Target, glutaredoxin: MPAVRMYSTRICPYCMMAERLLNQKGVQVEKILIDHDREQMQKMIELTQRRTVPQIFIGEYHVGGYDDLVALEVAGKLDELLKAD

Starting design, a 94-residue minibinder: SKEEIRKRFKEVFDDIINAYENGEPSKKMKEFHSIIRAFNAYLIEKSKEKYERIEKLSKLPLEEYIYELAKELREIALEEDVEEIDKKLKENKQ

A model of the two together, with the target as the first chain:
């Protein structure tokens, strides 16, 4: 099962919603907090070209934010990504 | 203007609050989340006390957290420099 990482802040309802969806799939999410961490914020921007949280990665695959995660779930593709090596 | 910005923020906060109280889906959750990011960036710099107060709300169950957060931000918007917050909102949209 691939590692699931999420760039987040401490005050982020969408991050909590994304984590809840992933937890319901049996996935533990590694949260990367950017609140007072300029280095991690810069890494997120470099990897995604976005300044918003959440930013979700399943292995090396960049899912995007909460809306993108939900779109994958609705399309029935999220389980396949979570099972990939 | 500050008055226009406060009105725009209030419309979003009221949508979240009313949706919770009426048991209906919110229509402005995406806008609310963007505004939260701007308030976070502002409060970290300008009022650690208010930042920590809203952070502690994250211990509530998610739906109550969203509701209480919207109510708290509505009160904070009356007290703080909403023009600066709106500036951070525009900086975060990419």
């Amino acid at each position: 099962m691939p590692a699931v990482r999420m760039y987040s802040t401490r005050i982020c309802p969408y991050c909590m919603m994304a984590e809840r969806l992933l937890n319901q799939k049996g996935v533990q999410v590694e949260k990367i907090l950017i609140d007072h961490d300029r280095e991690q914020m810069q890494k997120m921007i470099e990897l995604t070209q976005r300044r918003t949280v959440p930013q979700i990665f399943i292995g090396e695959y960049h899912v995007g934010g909460y809306d993108d995660l939900v779109a994958l779930e609705v399309a029935g593709k999220l389980d396949e990504l979570l099972k990939a090596d | 203007s500050k008055e226009e910005i406060r009105k725009r923020f209030k419309e979003v906060f009221d949508d979240i609050i009313n949706a919770y109280e009426n048991g209906e889906p919110s229509k402005k959750m995406k806008e609310f989340h963007s505004i939260i990011r701007a308030f976070n960036a502002y409060l970290i710099e300008k009022s650690k006390e208010k930042y920590e107060r809203i952070e502690k709300l994250s211990k509530l169950p998610l739906e109550e957290y969203i509701y209480e957060l919207a109510k708290e931000l509505r009160e904070i918007a009356l007290e703080e420099d909403v023009e600066e917050i709106d500036k951070k909102l525009k900086e975060n949209k990419q």

The site on the target comprised the loop T9, R10, I11 and C12, helical residues P13, Y14, M16, M17, R20 and D67, and further loops bearing D35, H36, R51, T52, V53 and P54. All structures were predicted, and every binding outcome was computed from them rather than measured. Each step was compared with the parent, the best design up to that point.

The predicted affinity of the L69->V variant, set against the starting design, came out behind. The mutation shortened a hydrophobic side chain in binder helix 4. Neither design could be placed reliably on the target, so contacts offered no explanation.

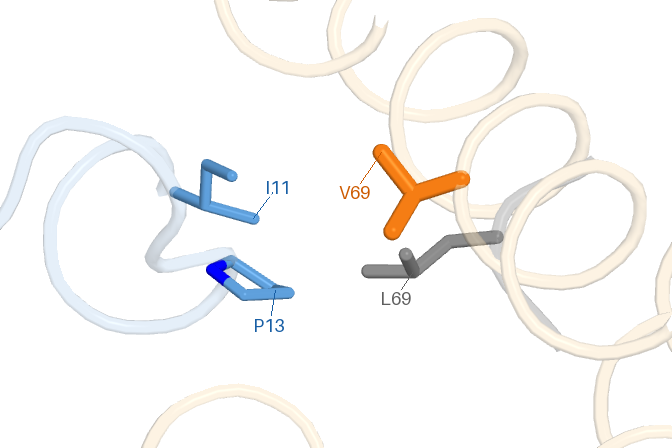
L69->V near target I11 and P13, with the old side chain gray, the new one orange and target residues blue. These views use one predicted model apiece and draw its polar contacts as dashes; a bond that most other predictions lack is treated as absent in the text.

Modelled affinity after L69->W and N92->L was reduced. Helix 4 received a bulky ring and helix 5 traded an amide for a hydrocarbon, but the binding mode remained unresolved. The starting design stayed the parent.

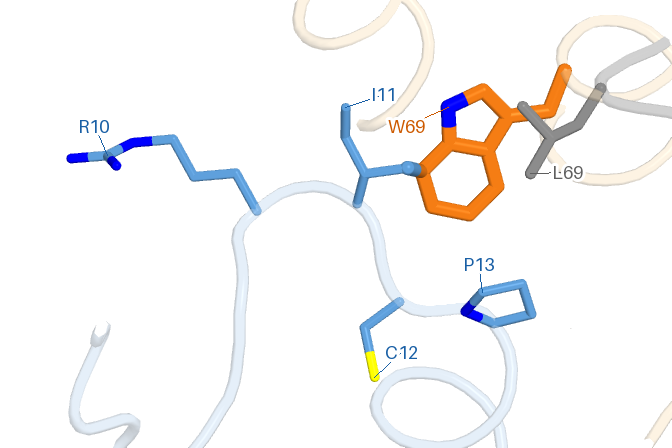
L69->W with target R10, I11, C12 and P13.

Incorporating R37->Q was predicted to boost affinity greatly. The binder now had a defined pose, with Q37 in helix 2 lying against target T52 and V53 and hydrogen bonding to the V53 backbone. A neutral amide probably suited this loop better than a longer, positive arginine near target R51. This variant became the parent.

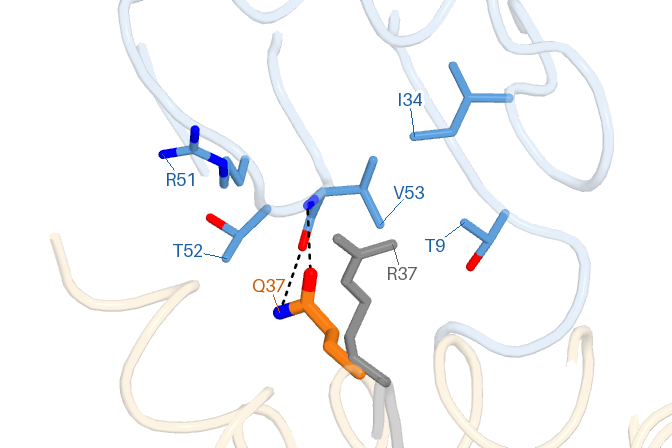
R37->Q with target R51, T52 and V53.

The variant with K30->H and S58->Q showed a loss in computed affinity. In helix 2, K30 had formed a salt bridge with target D67, whereas histidine packed and hydrogen bonded with target Y14 and D67. Position 58 in helix 3 only grazed the target either way. Losing the charge pair was a plausible cause, though not isolated.

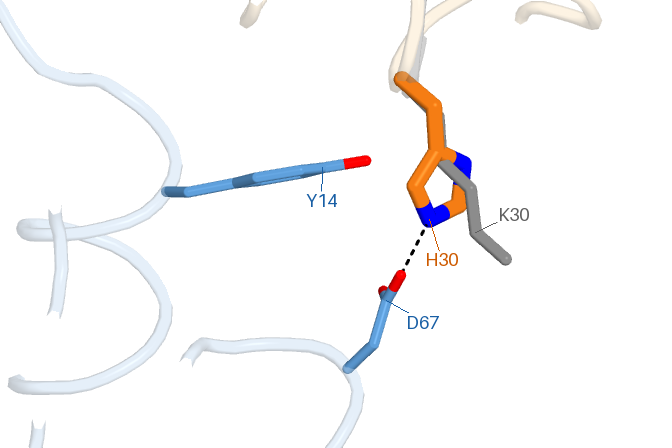
K30->H with target Y14 and D67.

Set against the parent, the L62->W and N92->W variant came out far behind in predicted affinity. L62 in helix 4 had rested on target P13, M16, M17 and R20; tryptophan kept only P13 and M17. W92 retained target T52 and added I34. Binder E63 lost its salt bridge to target R20, and Q37 exchanged its bond to target V53 for bonds to T9 and I11, suggesting that the added bulk displaced the interface.

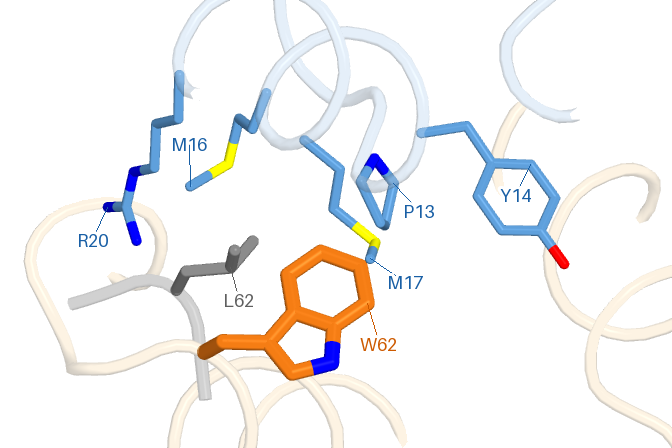
L62->W with target P13, M16, M17 and R20.

Expected affinity after H33->M and Y65->T was reduced. In helix 2, methionine kept the histidine's contact with target Y14 and added P13. In helix 4, threonine still met target M16 but lacked the tyrosine's packing on P13 and its hydrogen bond to the C12 backbone. New hydrogen bonds from binder Q37 and N40 apparently did not compensate.

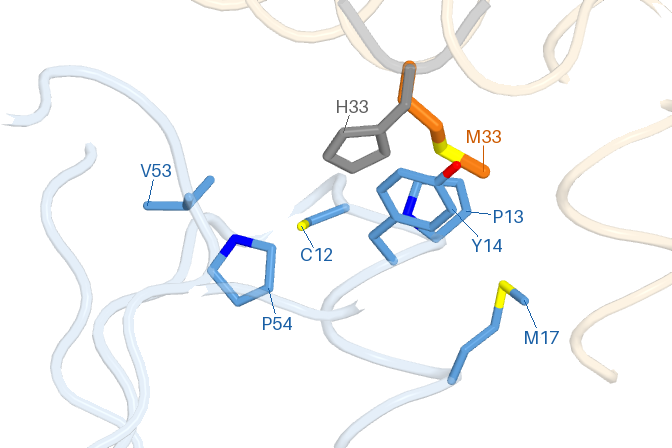
H33->M with target C12, P13, Y14 and V53.

Incorporating H33->I and I54->N was predicted to reduce affinity sharply. H33 had lain against target Y14, and I54 in helix 3 against target I11, but the variant could not be positioned with confidence. Either a branched aliphatic residue at 33 or a polar one at the hydrophobic contact of 54 might have been responsible.

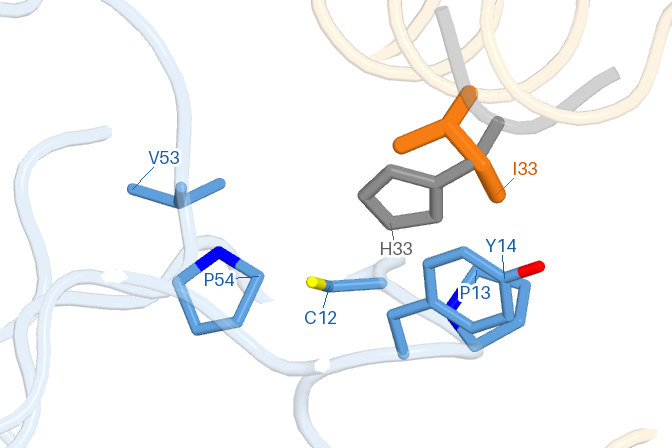
H33->I with target C12, P13, Y14 and V53.

The K30->R and Q37->F variant registered a large loss in modelled affinity. Arginine preserved the salt bridge to target D67. Phenylalanine spread across target T9, I34, M41, T52 and V53 but could not hydrogen bond to the V53 backbone. That bond seemed worth more than broader packing, although the arginine may have shared the blame.

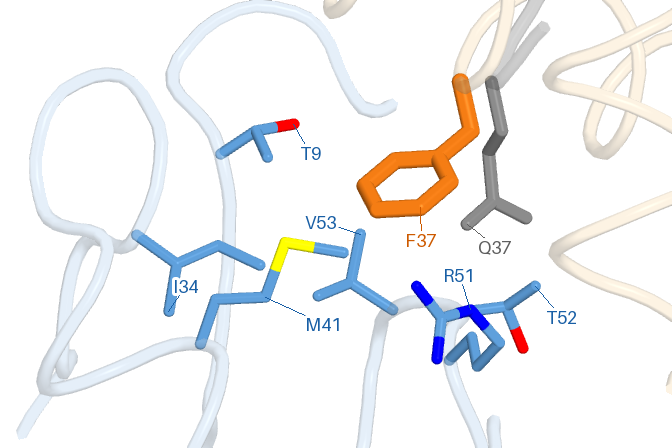
Q37->F with target T9, I34, M41, T52 and V53.

The computed affinity of the H33->E variant came out behind the parent's. Glutamate kept the packing against target Y14 and hydrogen bonded to its backbone, so the contacts did not explain the decline. Partly burying a negative charge was one possible cost.

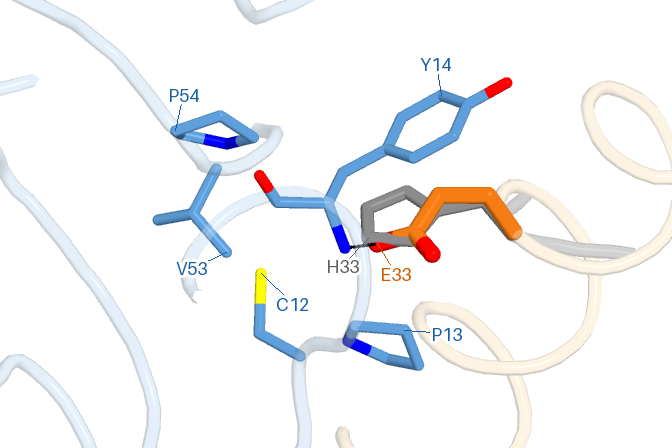
H33->E with target C12, P13, Y14 and V53.

Predicted affinity after E55->I was essentially unchanged, and the parent was kept. This helix 3 position lost its salt bridge to target R10 but still packed against R10 and I11. The charge pair may have added little, or hydrophobic contact may have made up for it.

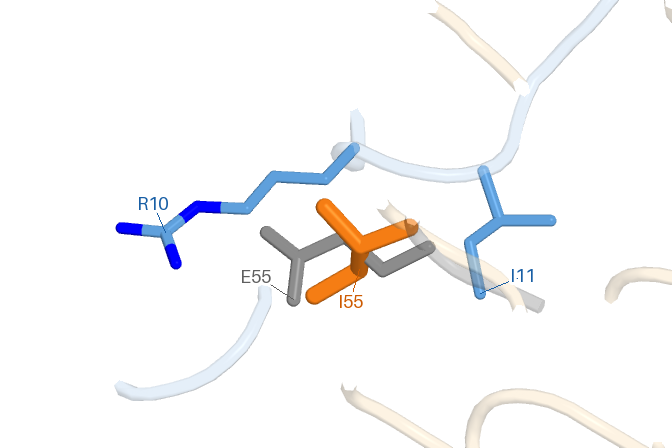
E55->I with target R10 and I11.

Incorporating H33->Y and E91->D was expected to reduce affinity severely. In the parent, H33 met target Y14, while E91 in helix 5 only brushed target R51. The variant had no dependable pose. Poor accommodation of the larger ring at 33 seemed the likelier cause, but the mutations were not separated.

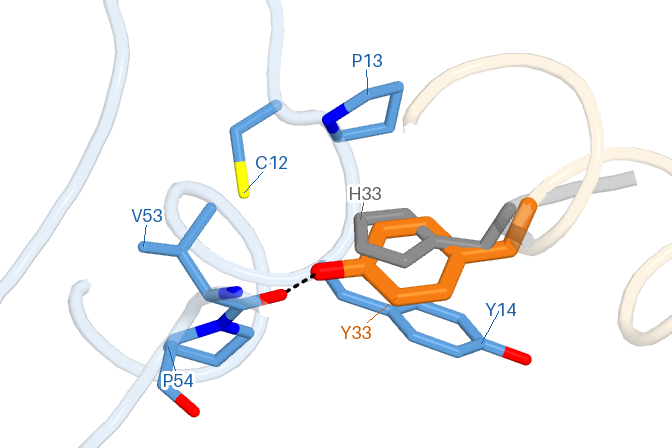
H33->Y with target C12, P13, Y14 and V53.

The variant carrying N40->L and I44->Q showed a large loss in predicted affinity. Both helix 2 positions kept their partners, target I11 and H36 respectively. Elsewhere, binder Q37 gave up target T52 and the V53 backbone bond for bonds to T9 and I11, and binder Y65 came off target P13. Swapping polar and hydrophobic character here may have shifted how the helix sat.

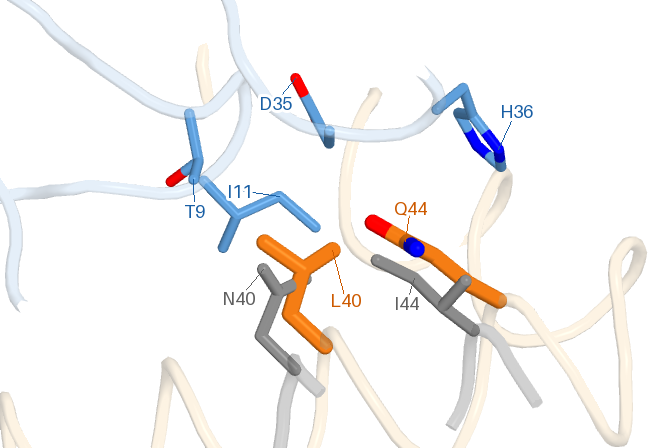
N40->L and I44->Q with target T9, I11, D35 and H36.

In modelled affinity, the I54->Y and L62->Q variant came out far behind the parent. Tyrosine still touched target I11. Glutamine held target M16 and M17 but not P13 or R20, and the salt bridge from binder E63 to R20 disappeared. As with tryptophan, this suggested that leucine fitted the methionine-rich patch better, though both replacements came with a second mutation.

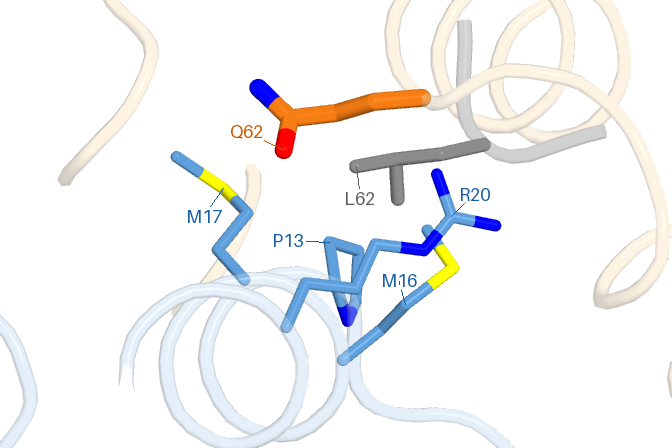
L62->Q with target P13, M16, M17 and R20.

Computed affinity after I36->V and Y51->R was improved. Valine in helix 2 kept target P13 but lost I11. In helix 3, tyrosine had packed against target I11 and H36 and hydrogen bonded to D35, whereas arginine only skimmed I11 and H36. Binder H33 gained target C12, while E55 lost its salt bridge and sat near the like-charged target D35. These contacts did not readily explain the gain, though a positive charge near D35 may have helped. Both mutations were carried forward.

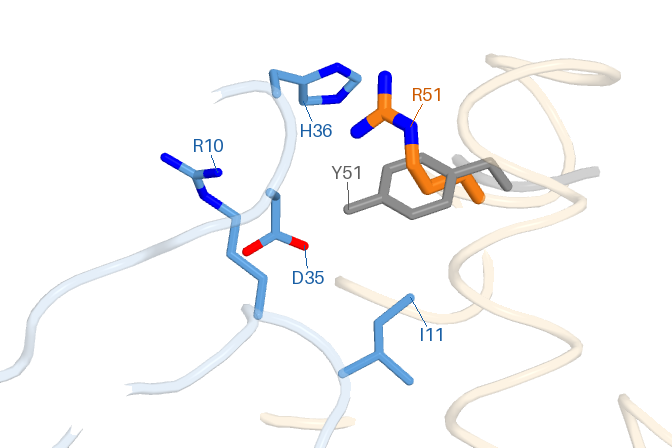
Binder Y51->R with target R10, I11, D35 and H36.

Incorporating I54->L and K93->F was predicted to boost affinity. Leucine preserved the hydrophobic contact with target I11. At loop position 93, where lysine had made no lasting contact, phenylalanine lightly touched target R51 and T52. Binder V36 now reached target I11, and N92 moved from target T52 to target R51. Better packing around I11 was plausible, but neither mutation could be credited alone. This variant became the parent.

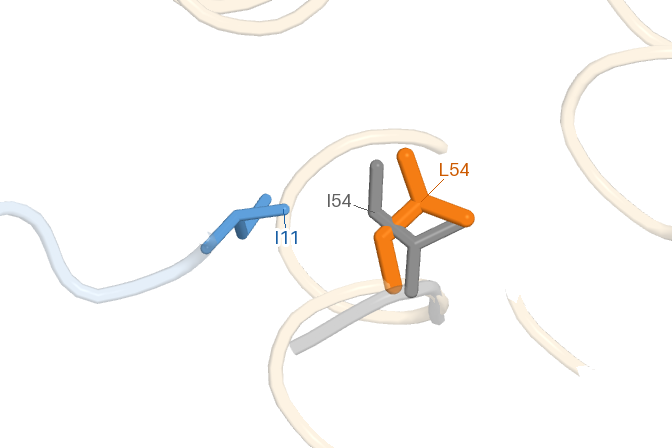
I54->L with target I11.

The E63->R and N92->I variant gave a loss in expected affinity. Reversing the charge at 63 in helix 4 removed the salt bridge to target R20 and left no stable contact. Isoleucine only grazed target R51 and T52, where asparagine had packed against R51. Either weakened contact could have contributed.

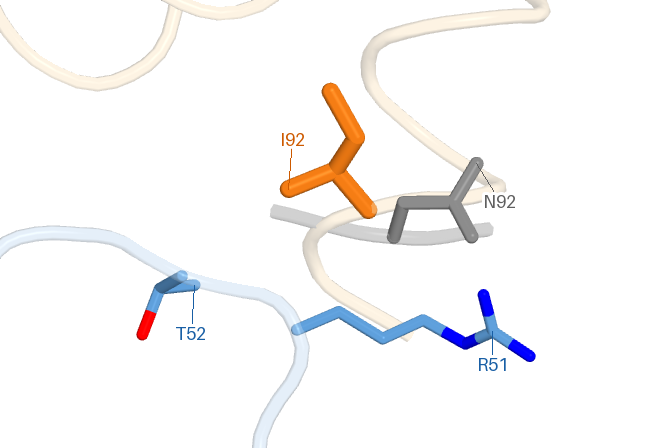
N92->I with target R51 and T52.

The predicted affinity of the M29->Y variant, set against the parent, came out behind. Methionine in helix 2 had covered target P13 and Y14, while tyrosine scarcely reached Y14. Binder H33 also lost its contact with target C12 and its bond to the Y14 backbone. The rigid ring probably followed this surface less well than the flexible methionine.

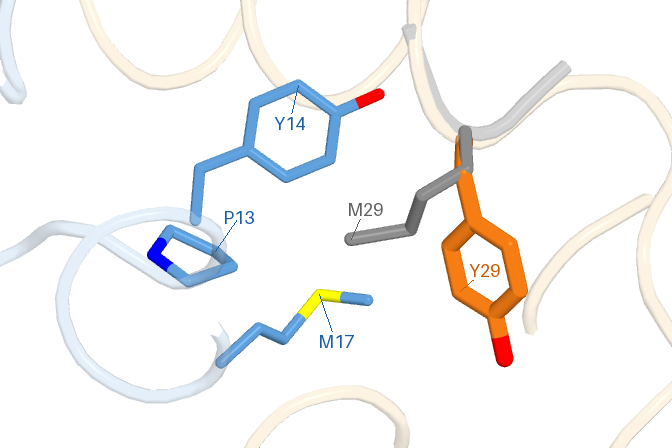
M29->Y with target P13, Y14 and M17.

The best design overall combined I36->V, R37->Q, Y51->R, I54->L and K93->F. It had a confidently modelled interface and ranked far above the start in predicted affinity.

Final sequence: SKEEIRKRFKEVFDDIINAYENGEPSKKMKEFHSIVQAFNAYLIEKSKEKRERLEKLSKLPLEEYIYELAKELREIALEEDVEEIDKKLKENFQ

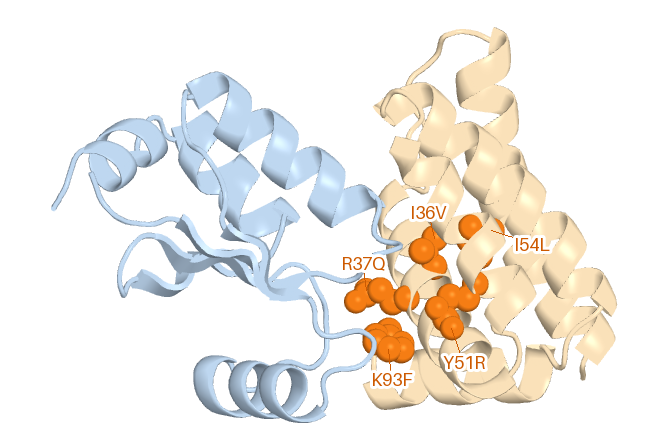
The final complex, with the target pale blue, the binder pale orange and side chains that differ from the start as orange spheres.

The predictions favored a binder that covered target I11, P13 and Y14 while hydrogen bonding to the nearby backbone. The clearest preference was for glutamine at binder position 37, bonded to target V53. Histidine at 33, bonded in the final model to the backbone of target Y14 and V53, outranked every variant that replaced it, and tyrosine at 65 reached the backbone of target C12.

Around these, the models favored nonaromatic hydrophobic side chains: binder M29, V36, L54 and L69 over target I11, P13 and Y14, I44 against target D35 and H36, and L62 on target M16 and M17. Binder N40 and N92 added packing, and K30 and E63 complemented the charges of target D67 and R20, whereas the charge at binder position 55 appeared dispensable. The predictions argued against tyrosine at 29, glutamate at 33, arginine at 37 and valine at 69. Less directly, through paired mutations, they also disfavored an aromatic ring at 37, a bulky or polar residue at 62, and giving up either salt bridge.